# Substitutions in a minibinder against nucleoside 2-deoxyribosyltransferase

The target was a nucleoside 2-deoxyribosyltransferase from Paenibacillaceae.

Target sequence: MSRIYVLQSPRMAAAAARMKADVNFLGAVDVQTADWLSDNHVFLRETWETGAVTAKQLQRLYHRLFPGDWLVMDGSLPDGLRKKAGMYARELGARVVIGLSGNGEAGSASSDDLIDVADGVDILVHAPNARWSGNPGTIVSLEAGDNLDAWVGAMALCLMNGLSLEQSRSFCQRAAAFEEELPWYDEVAYG

Starting binder, 93 residues: MTPKERRKLERKLQKFREAQDDFIDKFQEKLDEEFGDSDDEEDEEEAERQIRQFSAALQKLVEKFFKLAKAGPNFKATITGEFNGVSFHVDLN

This is the structural model for those sequences.
């Protein structure tokens, strides 16, 4: 079964796991966040007690990726690390989705307005006021109030199960509108 | 492929991926023992070299799985491999 790997985006990991995806998390998190992820059925594949992911730690992701997997990232990583992780995914036959929130989130740095998503990103899902540079394959622009975390998880889950982009958008809209646990995509799509 | 045949193949893939995880975990343990948390540039270069060689060995095992699976879901096989004293083993029945 294909897996979703989430690098340093706990809320996106939890959102995908609530849709019963096989979610594996890598990142630097404190104990409270790690416990919260486990409570949300996220498998803690590689976790570190430091406050930031390093290039050395990122190498542990490389072995884990498998053809048909999806890698999920957001804007919290330095551009260089995000690019390197995307290169790993491309080399190993996995695909990449990046979810970008707007600058209005608490703790966002306004001076770092542009997130370089680099080439080779399959899907960019972004909030209305997010800013980025680079050339993603497909861009999904959200409206105000849309739940970015749910959208990113649902999009990865649908696409890895062979849905078209349009079919996946329809499922994401339903997933983002409902905060309760959703069944596995096959059950929803055919049920 | 029928739904029954798909489930059979998926179970074998799951077994393979579990063995893959174990192989990676053992390799990573050995890498940590050999280099630890050293920031020495020579150690980082050697670790990176071993990581690339390990990834190549792992890719060969993945290729073996897909070659077997190409014939359909009913194959039976034992896949084994080794890298620097770390063993991979999975029985697919």
């Amino acid at each position: 079964m294909s897996r979703i790997y989430v690098l340093q985006s706990p809320r996106m990991a939890a959102a995908a796991a609530r849709m019963k995806a096989d979610v594996n998390f890598l990142g630097a998190v404190d104990v409270q966040t790690a416990d919260w992820l486990s409570d949300n059925h996220v498998f803690l594949r590689e976790t570190w007690e430091t406050g930031a992911v390093t290039a050395k730690q990122l190498q542990r992701l490389y072995h884990r990726l498998f053809p048909g997997d999806w890698l999920v990232m957001d804007g919290s990583l330095p551009d260089g690390l995000r690019k390197k992780a995307g290169m790993y995914a491309r080399e190993l036959g996995a695909r990449v989705v990046i979810g970008l929130s707007g600058n209005g989130e608490a703790g966002s740095a306004s001076s770092d307005d542009l997130i370089d998503v680099a080439d080779g990103v399959d899907i960019l899902v972004h909030a209305p006021n997010a800013r980025w540079s680079g050339n993603p394959g497909t861009i999904v622009s959200l409206e105000a109030g849309d739940n970015l975390d749910a959208w990113v998880g649902a999009m990865a889950l649908c696409l890895m199960n062979g849905l078209s982009l349009e079919q996946s958008r329809s499922f994401c809209q339903r997933a983002a509108a409902f905060e309760e646990e959703l069944p596995w995509y096959d059950e929803v799509a055919y049920g | 492929m029928t739904p029954k045949e798909r489930r059979k193949l998926e179970r074998k893939l799951q077994k393979f991926r579990e063995a893959q995880d174990d192989f990676i975990d053992k390799f990573q343990e050995k890498l940590d023992e050999e280099f630890g948390d050293s920031d020495d540039e020579e150690d980082e270069e050697e670790a990176e070299r071993q990581i690339r060689q390990f990834s190549a060995a792992l890719q060969k095992l993945v290729e073996k799985f897909f070659k077997l699976a190409k014939a359909g879901p009913n194959f039976k096989a034992t896949i084994t491999g080794e890298f620097n004293g770390v063993s991979f083993h999975v029985d697919l029945n």

The target site centred on a helix bearing Q59, R60, Y62, H63 and R64, followed by a loop with F66, P67 and D69. Nearby lay M1, R3, R45 and E46, completing an arginine-rich surface with some acidic and hydrophobic spots. The binder met it with two helices, the first contributing residues from L13 to D32 and the second from I51 to its own F66.

All structures and effects on binding described here were computed, so they are informed guesses rather than measurements. Each variant was made from, and compared with, the best design so far, called the parent sequence.

## 1. R17→D and F66→I

The model rated this variant less likely to bind. Binder R17 had formed a salt bridge with target D69 and hydrogen bonds to the backbone of M1 and R64, while binder F66 lay against target F66. Aspartate might repel D69, but the variant could not be placed reliably, and it was dropped.

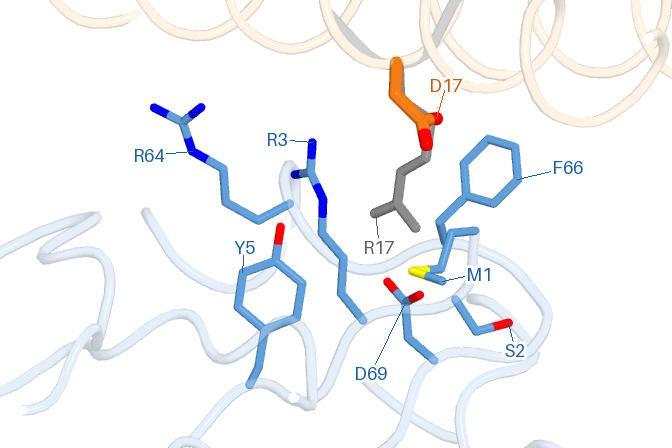
R17→D on the parent's pose, with the old side chain gray, the new one orange and target residues, including R3, R64 and D69, blue. The close-ups each come from a single predicted structure, whose polar contacts are dashed; the text goes by what most predictions agree on, which may be fewer bonds.

## 2. R17→F and L58→F

Predicted binding became far less likely, and the parent sequence stayed. No dependable binding position emerged. Phenylalanine cannot supply the charge or hydrogen bonds of binder R17, and a ring may also have fitted poorly where binder L58 had only grazed target H63.

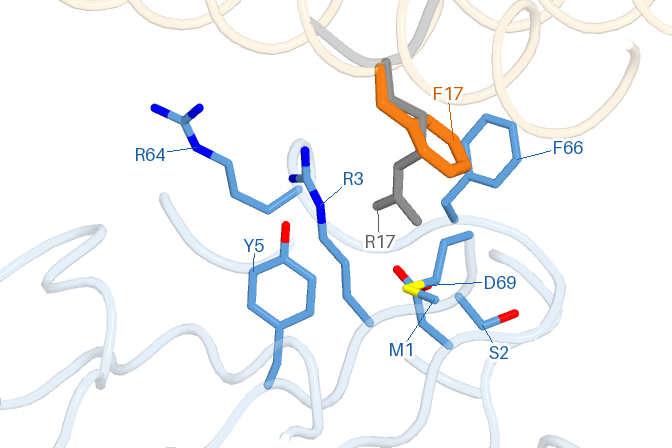
R17→F on the parent's pose, near target R3, F66 and D69.

## 3. Q14→R and I24→V

By the model, this variant was more likely to bind, and it became the parent sequence. Binder R14 brushed target M1, where glutamine had made no lasting contact, and V24 rested on target H63 and R64 as isoleucine had. Binder Q20 traded its contact with target F66 for a hydrogen bond to the H63 backbone, and binder L58 settled against H63. The smaller valine may have let both helices sit closer, though neither substitution was tested alone.

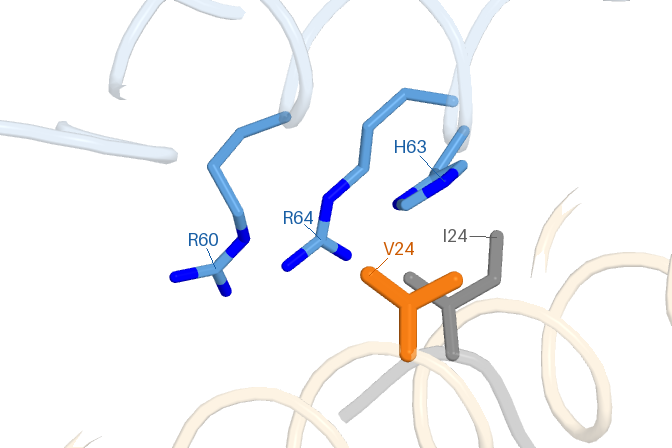
I24→V beside target R60, H63 and R64.

## 4. V24→L and L58→Q

This pair was computed to be far less likely to bind and was discarded. Binder L24 still lay on target H63 and R64, but Q58 hardly reached H63. Binder Q20 lost its hydrogen bond, although I51 gained contact with target H63. Extra bulk at 24 and polarity at 58 plausibly disturbed the fit around that histidine.

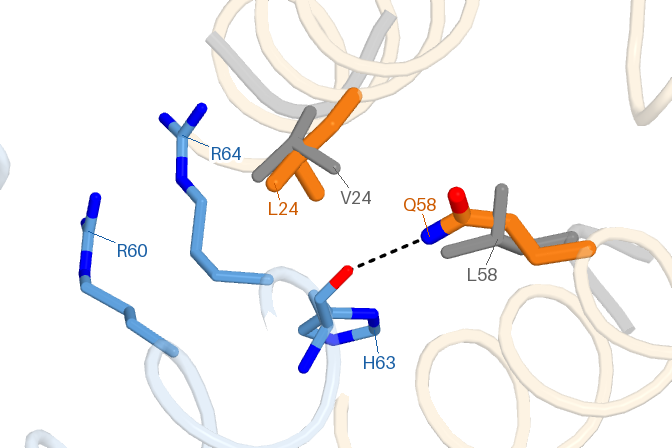
V24→L and L58→Q with target R60, H63 and R64.

## 5. V24→H and F54→L

The prediction made binding less likely, so the parent sequence stood. Binder H24 kept valine's contacts and added a hydrogen bond to target H63, which L54 still touched. The contacts alone did not explain the decline.

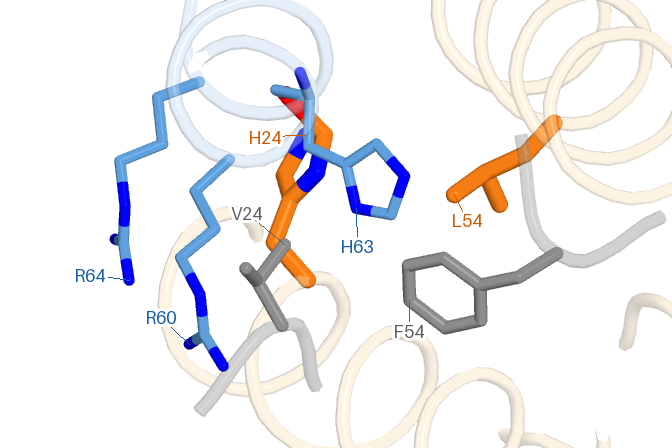
V24→H and F54→L around target R60, H63 and R64.

## 6. L13→Y and R17→Q

In the model, this variant was far less likely to bind, and it was set aside. Binder L13 had nestled against target M1 and F66, and R17 had paired with target D69. The new arrangement was uncertain, but neutral glutamine cannot form that salt bridge, and tyrosine may have been too large for leucine's place.

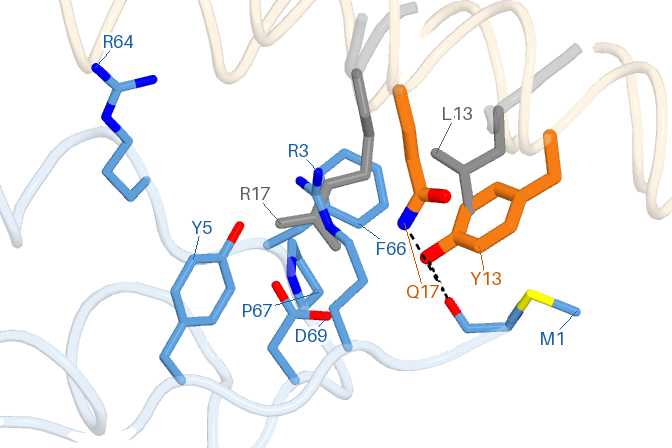
R17→Q and L13→Y near target M1, F66 and D69.

## 7. F54→L and S55→T

These substitutions lowered the predicted likelihood of binding and were not kept. Binder L54 remained against target H63. T55 stayed on target Y62 but lacked serine's hydrogen bond to H63, while binder R17 gained one to the target M1 backbone. Losing the serine bond, the aromatic ring or both could account for the result.

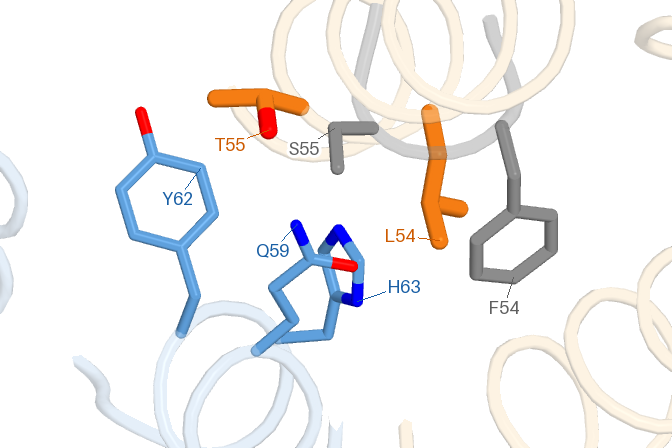
S55→T and F54→L beside target Q59, Y62 and H63.

## 8. E10→V and F54→Y

The model judged the variant less likely to bind than the parent sequence, which was retained. Binder E10 had only skimmed target M1, whereas F54 had leaned on target H63. Neither replacement held a stable contact. Tyrosine's added hydroxyl may have kept the ring from settling against the histidine.

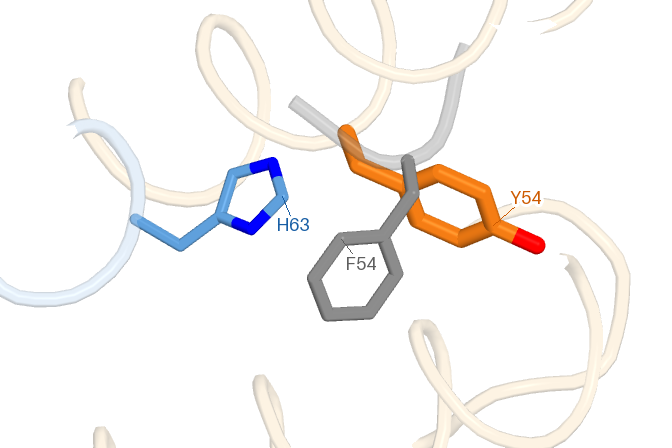
F54→Y with target H63.

## 9. R17→A and Q28→Y

Binding was modelled as far less likely, and the pair was dropped. Binder Y28 kept glutamine's contact with target R60 and added a hydrogen bond to H63. However, the binder shifted, leaving A17 against target F43 and breaking the salt bridge from binder D21 to target R3. This suggested that arginine's links to target D69 and R64 had helped hold the first helix in place.

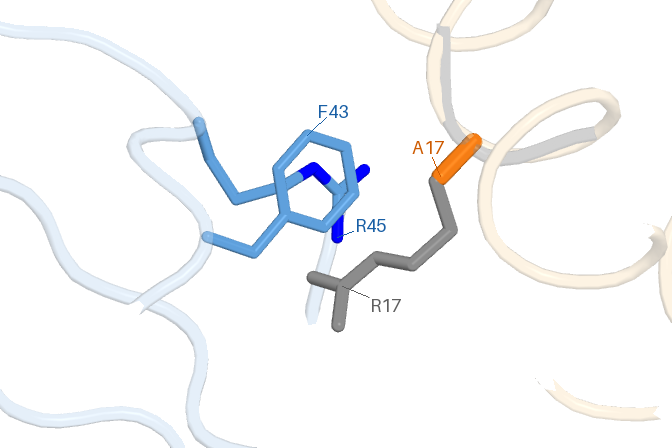
R17→A near target F43 and R45, with the old binder laid onto the new pose.

## 10. Q28→R and V62→R

The model found this variant far more likely to bind, and it became the parent sequence. Binder Q28 had simply rested on target R60. R28 kept that contact despite the like charge, and added a salt bridge to target E46 and a hydrogen bond to H63. Binder R62 gave up valine's contact with target F66, hydrogen bonded to the backbone of target Y62 and H63, and lay against L92. Binder E48 also met target K56.

Arginine's length and multiple hydrogen bond donors probably let both positions reach new acceptors, although their separate contributions were unknown.

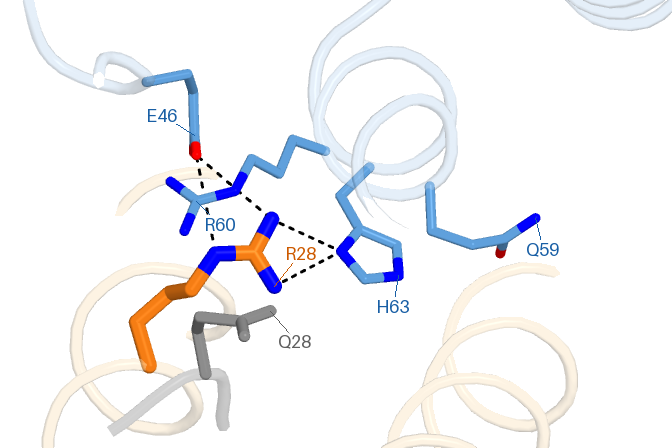
Q28→R among target E46, R60 and H63.

## 11. R17→Y and F66→H

This variant was far less likely to bind, by the model, and was not carried forward. Binder Y17 still touched target R3 and F66, but offered D69 a hydrogen bond in place of a salt bridge and lost the bond to the R64 backbone. Binder H66 lost phenylalanine's hold on target F66 and P67. The binder moved, and its Q20 and R28 no longer hydrogen bonded to target H63, perhaps because both helices were less well anchored at the loop.

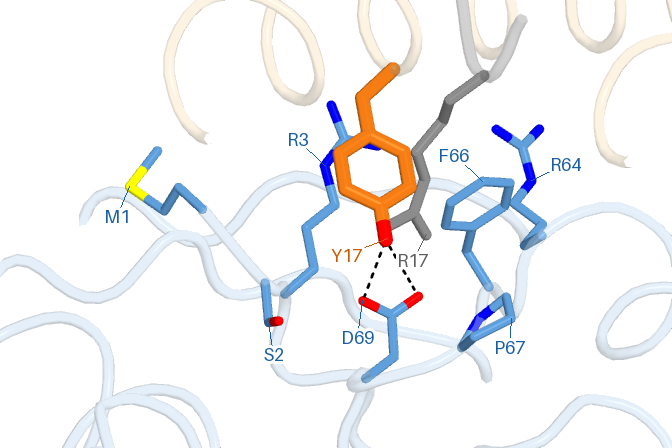
R17→Y beside target R3, F66 and D69.

## 12. F54→H and F66→L

The computed likelihood of binding fell sharply, leaving the parent sequence in place. Binder H54 exchanged packing on target H63 for a hydrogen bond, and L66 did not keep the contact with target F66 and P67. New contacts from binder F27, R52 and R62 appeared, while R17 lost its bond to the target R64 backbone. The gains apparently could not replace what the phenylalanines had provided.

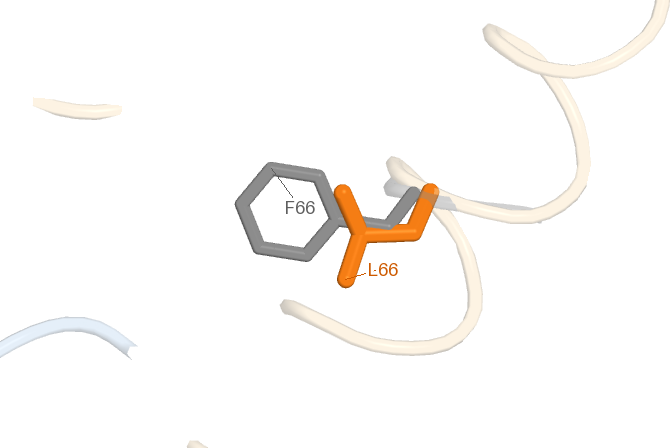
F66→L, with the old binder laid onto the new pose.

## 13. L13→M and D21→Q

According to the model, this pair was far less likely to bind, so it was discarded. Binder D21 had formed salt bridges with target R3, R45 and R64, and L13 had touched target M1 and F66. No trustworthy pose was found. Removing a negative charge from that arginine cluster seemed the likelier cause, though methionine may have contributed.

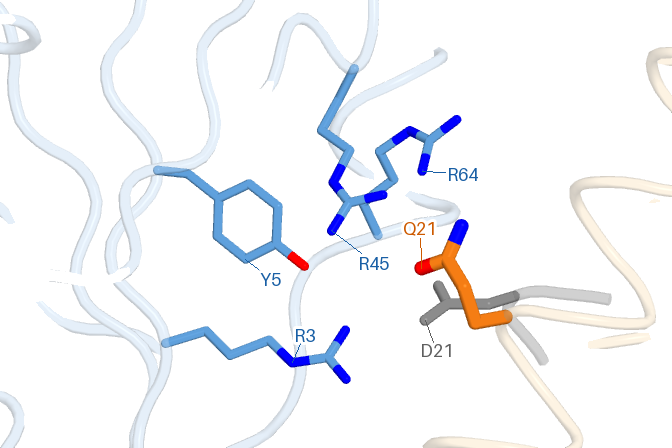
D21→Q among target R3, R45 and R64.

## 14. R17→V and R62→K

The variant came out far less likely to bind in the prediction and was not adopted. Its placement was unresolved. Valine cannot reproduce the polar links of binder R17 to target D69 and R64. Lysine kept the charge at binder position 62 but may have bridged the target Y62 and H63 backbone less well than arginine.

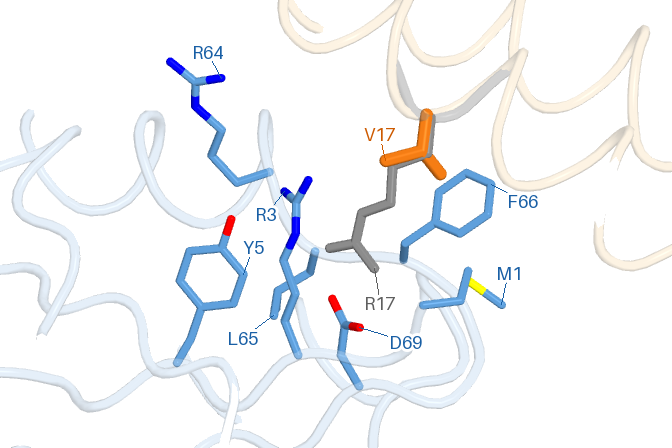
R17→V on the parent's pose, near target R64, F66 and D69.

## 15. F54→Y and L58→T

Together these made binding far less likely in the model, and the parent sequence stayed. Binder F54 and L58 had both pressed against target H63, and their replacements' contacts could not be assigned with confidence. Both substitutions introduced hydroxyls, which may have spoiled a nonpolar surface suited to the histidine ring.

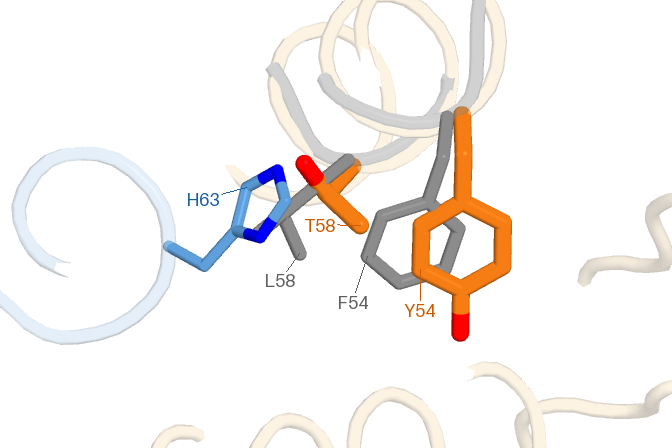
F54→Y and L58→T on the parent's pose, with target H63.

## 16. R17→Q and D21→A

The model rated this combination far less likely to bind, and it was dropped. It gave no reliable pose. Neither new side chain was charged, so the salt bridges from binder R17 to target D69 and from binder D21 to the target arginine cluster could not form, a plausible reason for the decline.

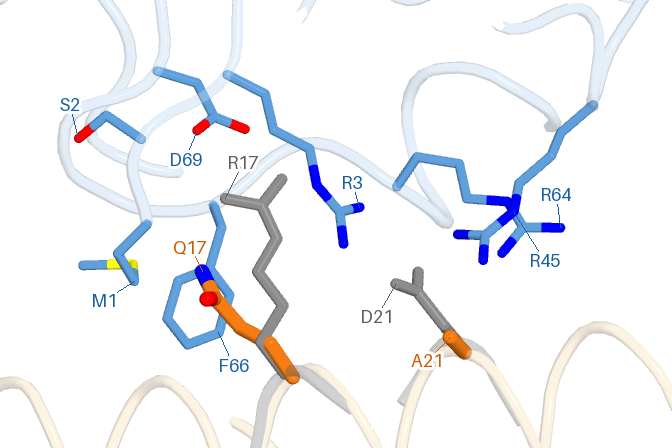
R17→Q and D21→A on the parent's pose, near target R3, R45, R64 and D69.

## 17. R17→E and R28→L

Binding was predicted to be far less likely, and neither substitution was kept. Binder R17 and R28 had paired with target D69 and E46, respectively. The new geometry was uncertain, but glutamate would be expected to repel D69, and leucine had no charge to offer E46.

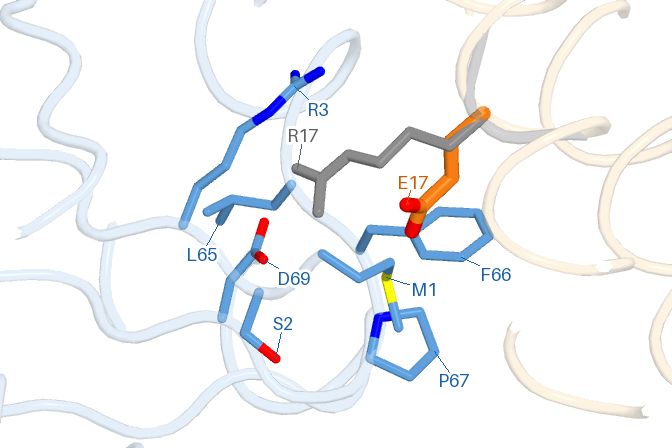
R17→E on the parent's pose, near target R3, F66 and D69.

## 18. R28→Q and R62→K

By the model, the variant was far less likely to bind, so the parent sequence stood. Binder Q28 hydrogen bonded to target R60 but lost the links to E46 and H63. Binder K62 bonded to the target L65 backbone and touched target F66, in place of arginine's contacts with Y62, H63 and L92. Binder D32 gained a salt bridge to target R60, while binder D25 came near the like-charged target E46. Losing either arginine's network could have mattered.

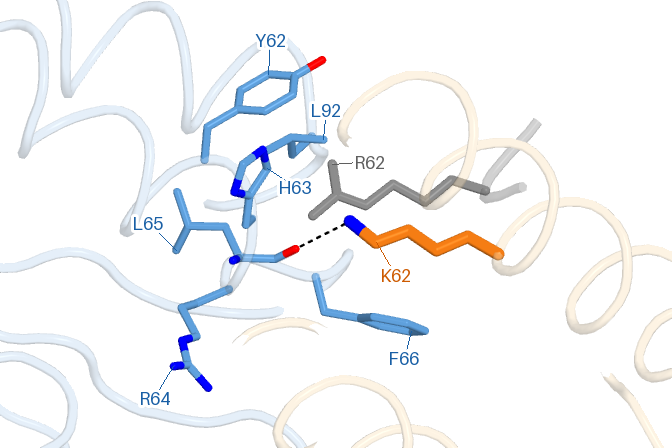
R62→K among target Y62, H63, L65, F66 and L92.

## The final design

The best design was variant 10, which carried Q14→R, I24→V, Q28→R and V62→R. The model placed its interface confidently and rated it far more likely to bind than the starting binder.

Final sequence: MTPKERRKLERKLRKFREAQDDFVDKFREKLDEEFGDSDDEEDEEEAERQIRQFSAALQKLREKFFKLAKAGPNFKATITGEFNGVSFHVDLN

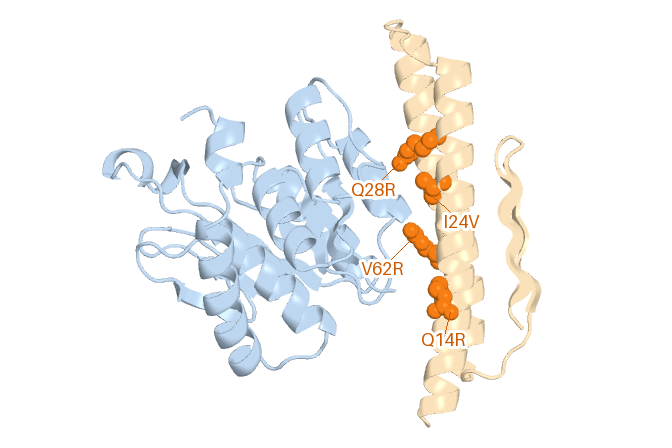
The final complex, with the target pale blue, the binder pale orange and side chains that differ from the start as orange spheres.

## What the predictions favored

Substitutions always came in pairs, so preferences at single positions remained inferences. On the binder's first helix, the predictions favored locally matched charges: arginine at 17 for target D69 and the R64 backbone, aspartate at 21 for target R3, R45 and R64, and arginine at 28 for target E46 and H63. On the second helix, they favored arginine at 62 for the target Y62 and H63 backbone. Even this arginine-rich site suited positive side chains where they could reach an acid or a backbone carbonyl.

Around target H63, the preferred binder had a small valine at 24, nonpolar F54 and L58, and hydrogen bonds from Q20 and S55. Binder L13, F16 and F66 supplied hydrophobic cover for target F66.

The predictions argued against replacing binder R17, neutralizing D21, enlarging V24, making 54 or 58 polar, giving up the phenylalanine at 54 or 66, or treating lysine as equivalent to arginine at 62.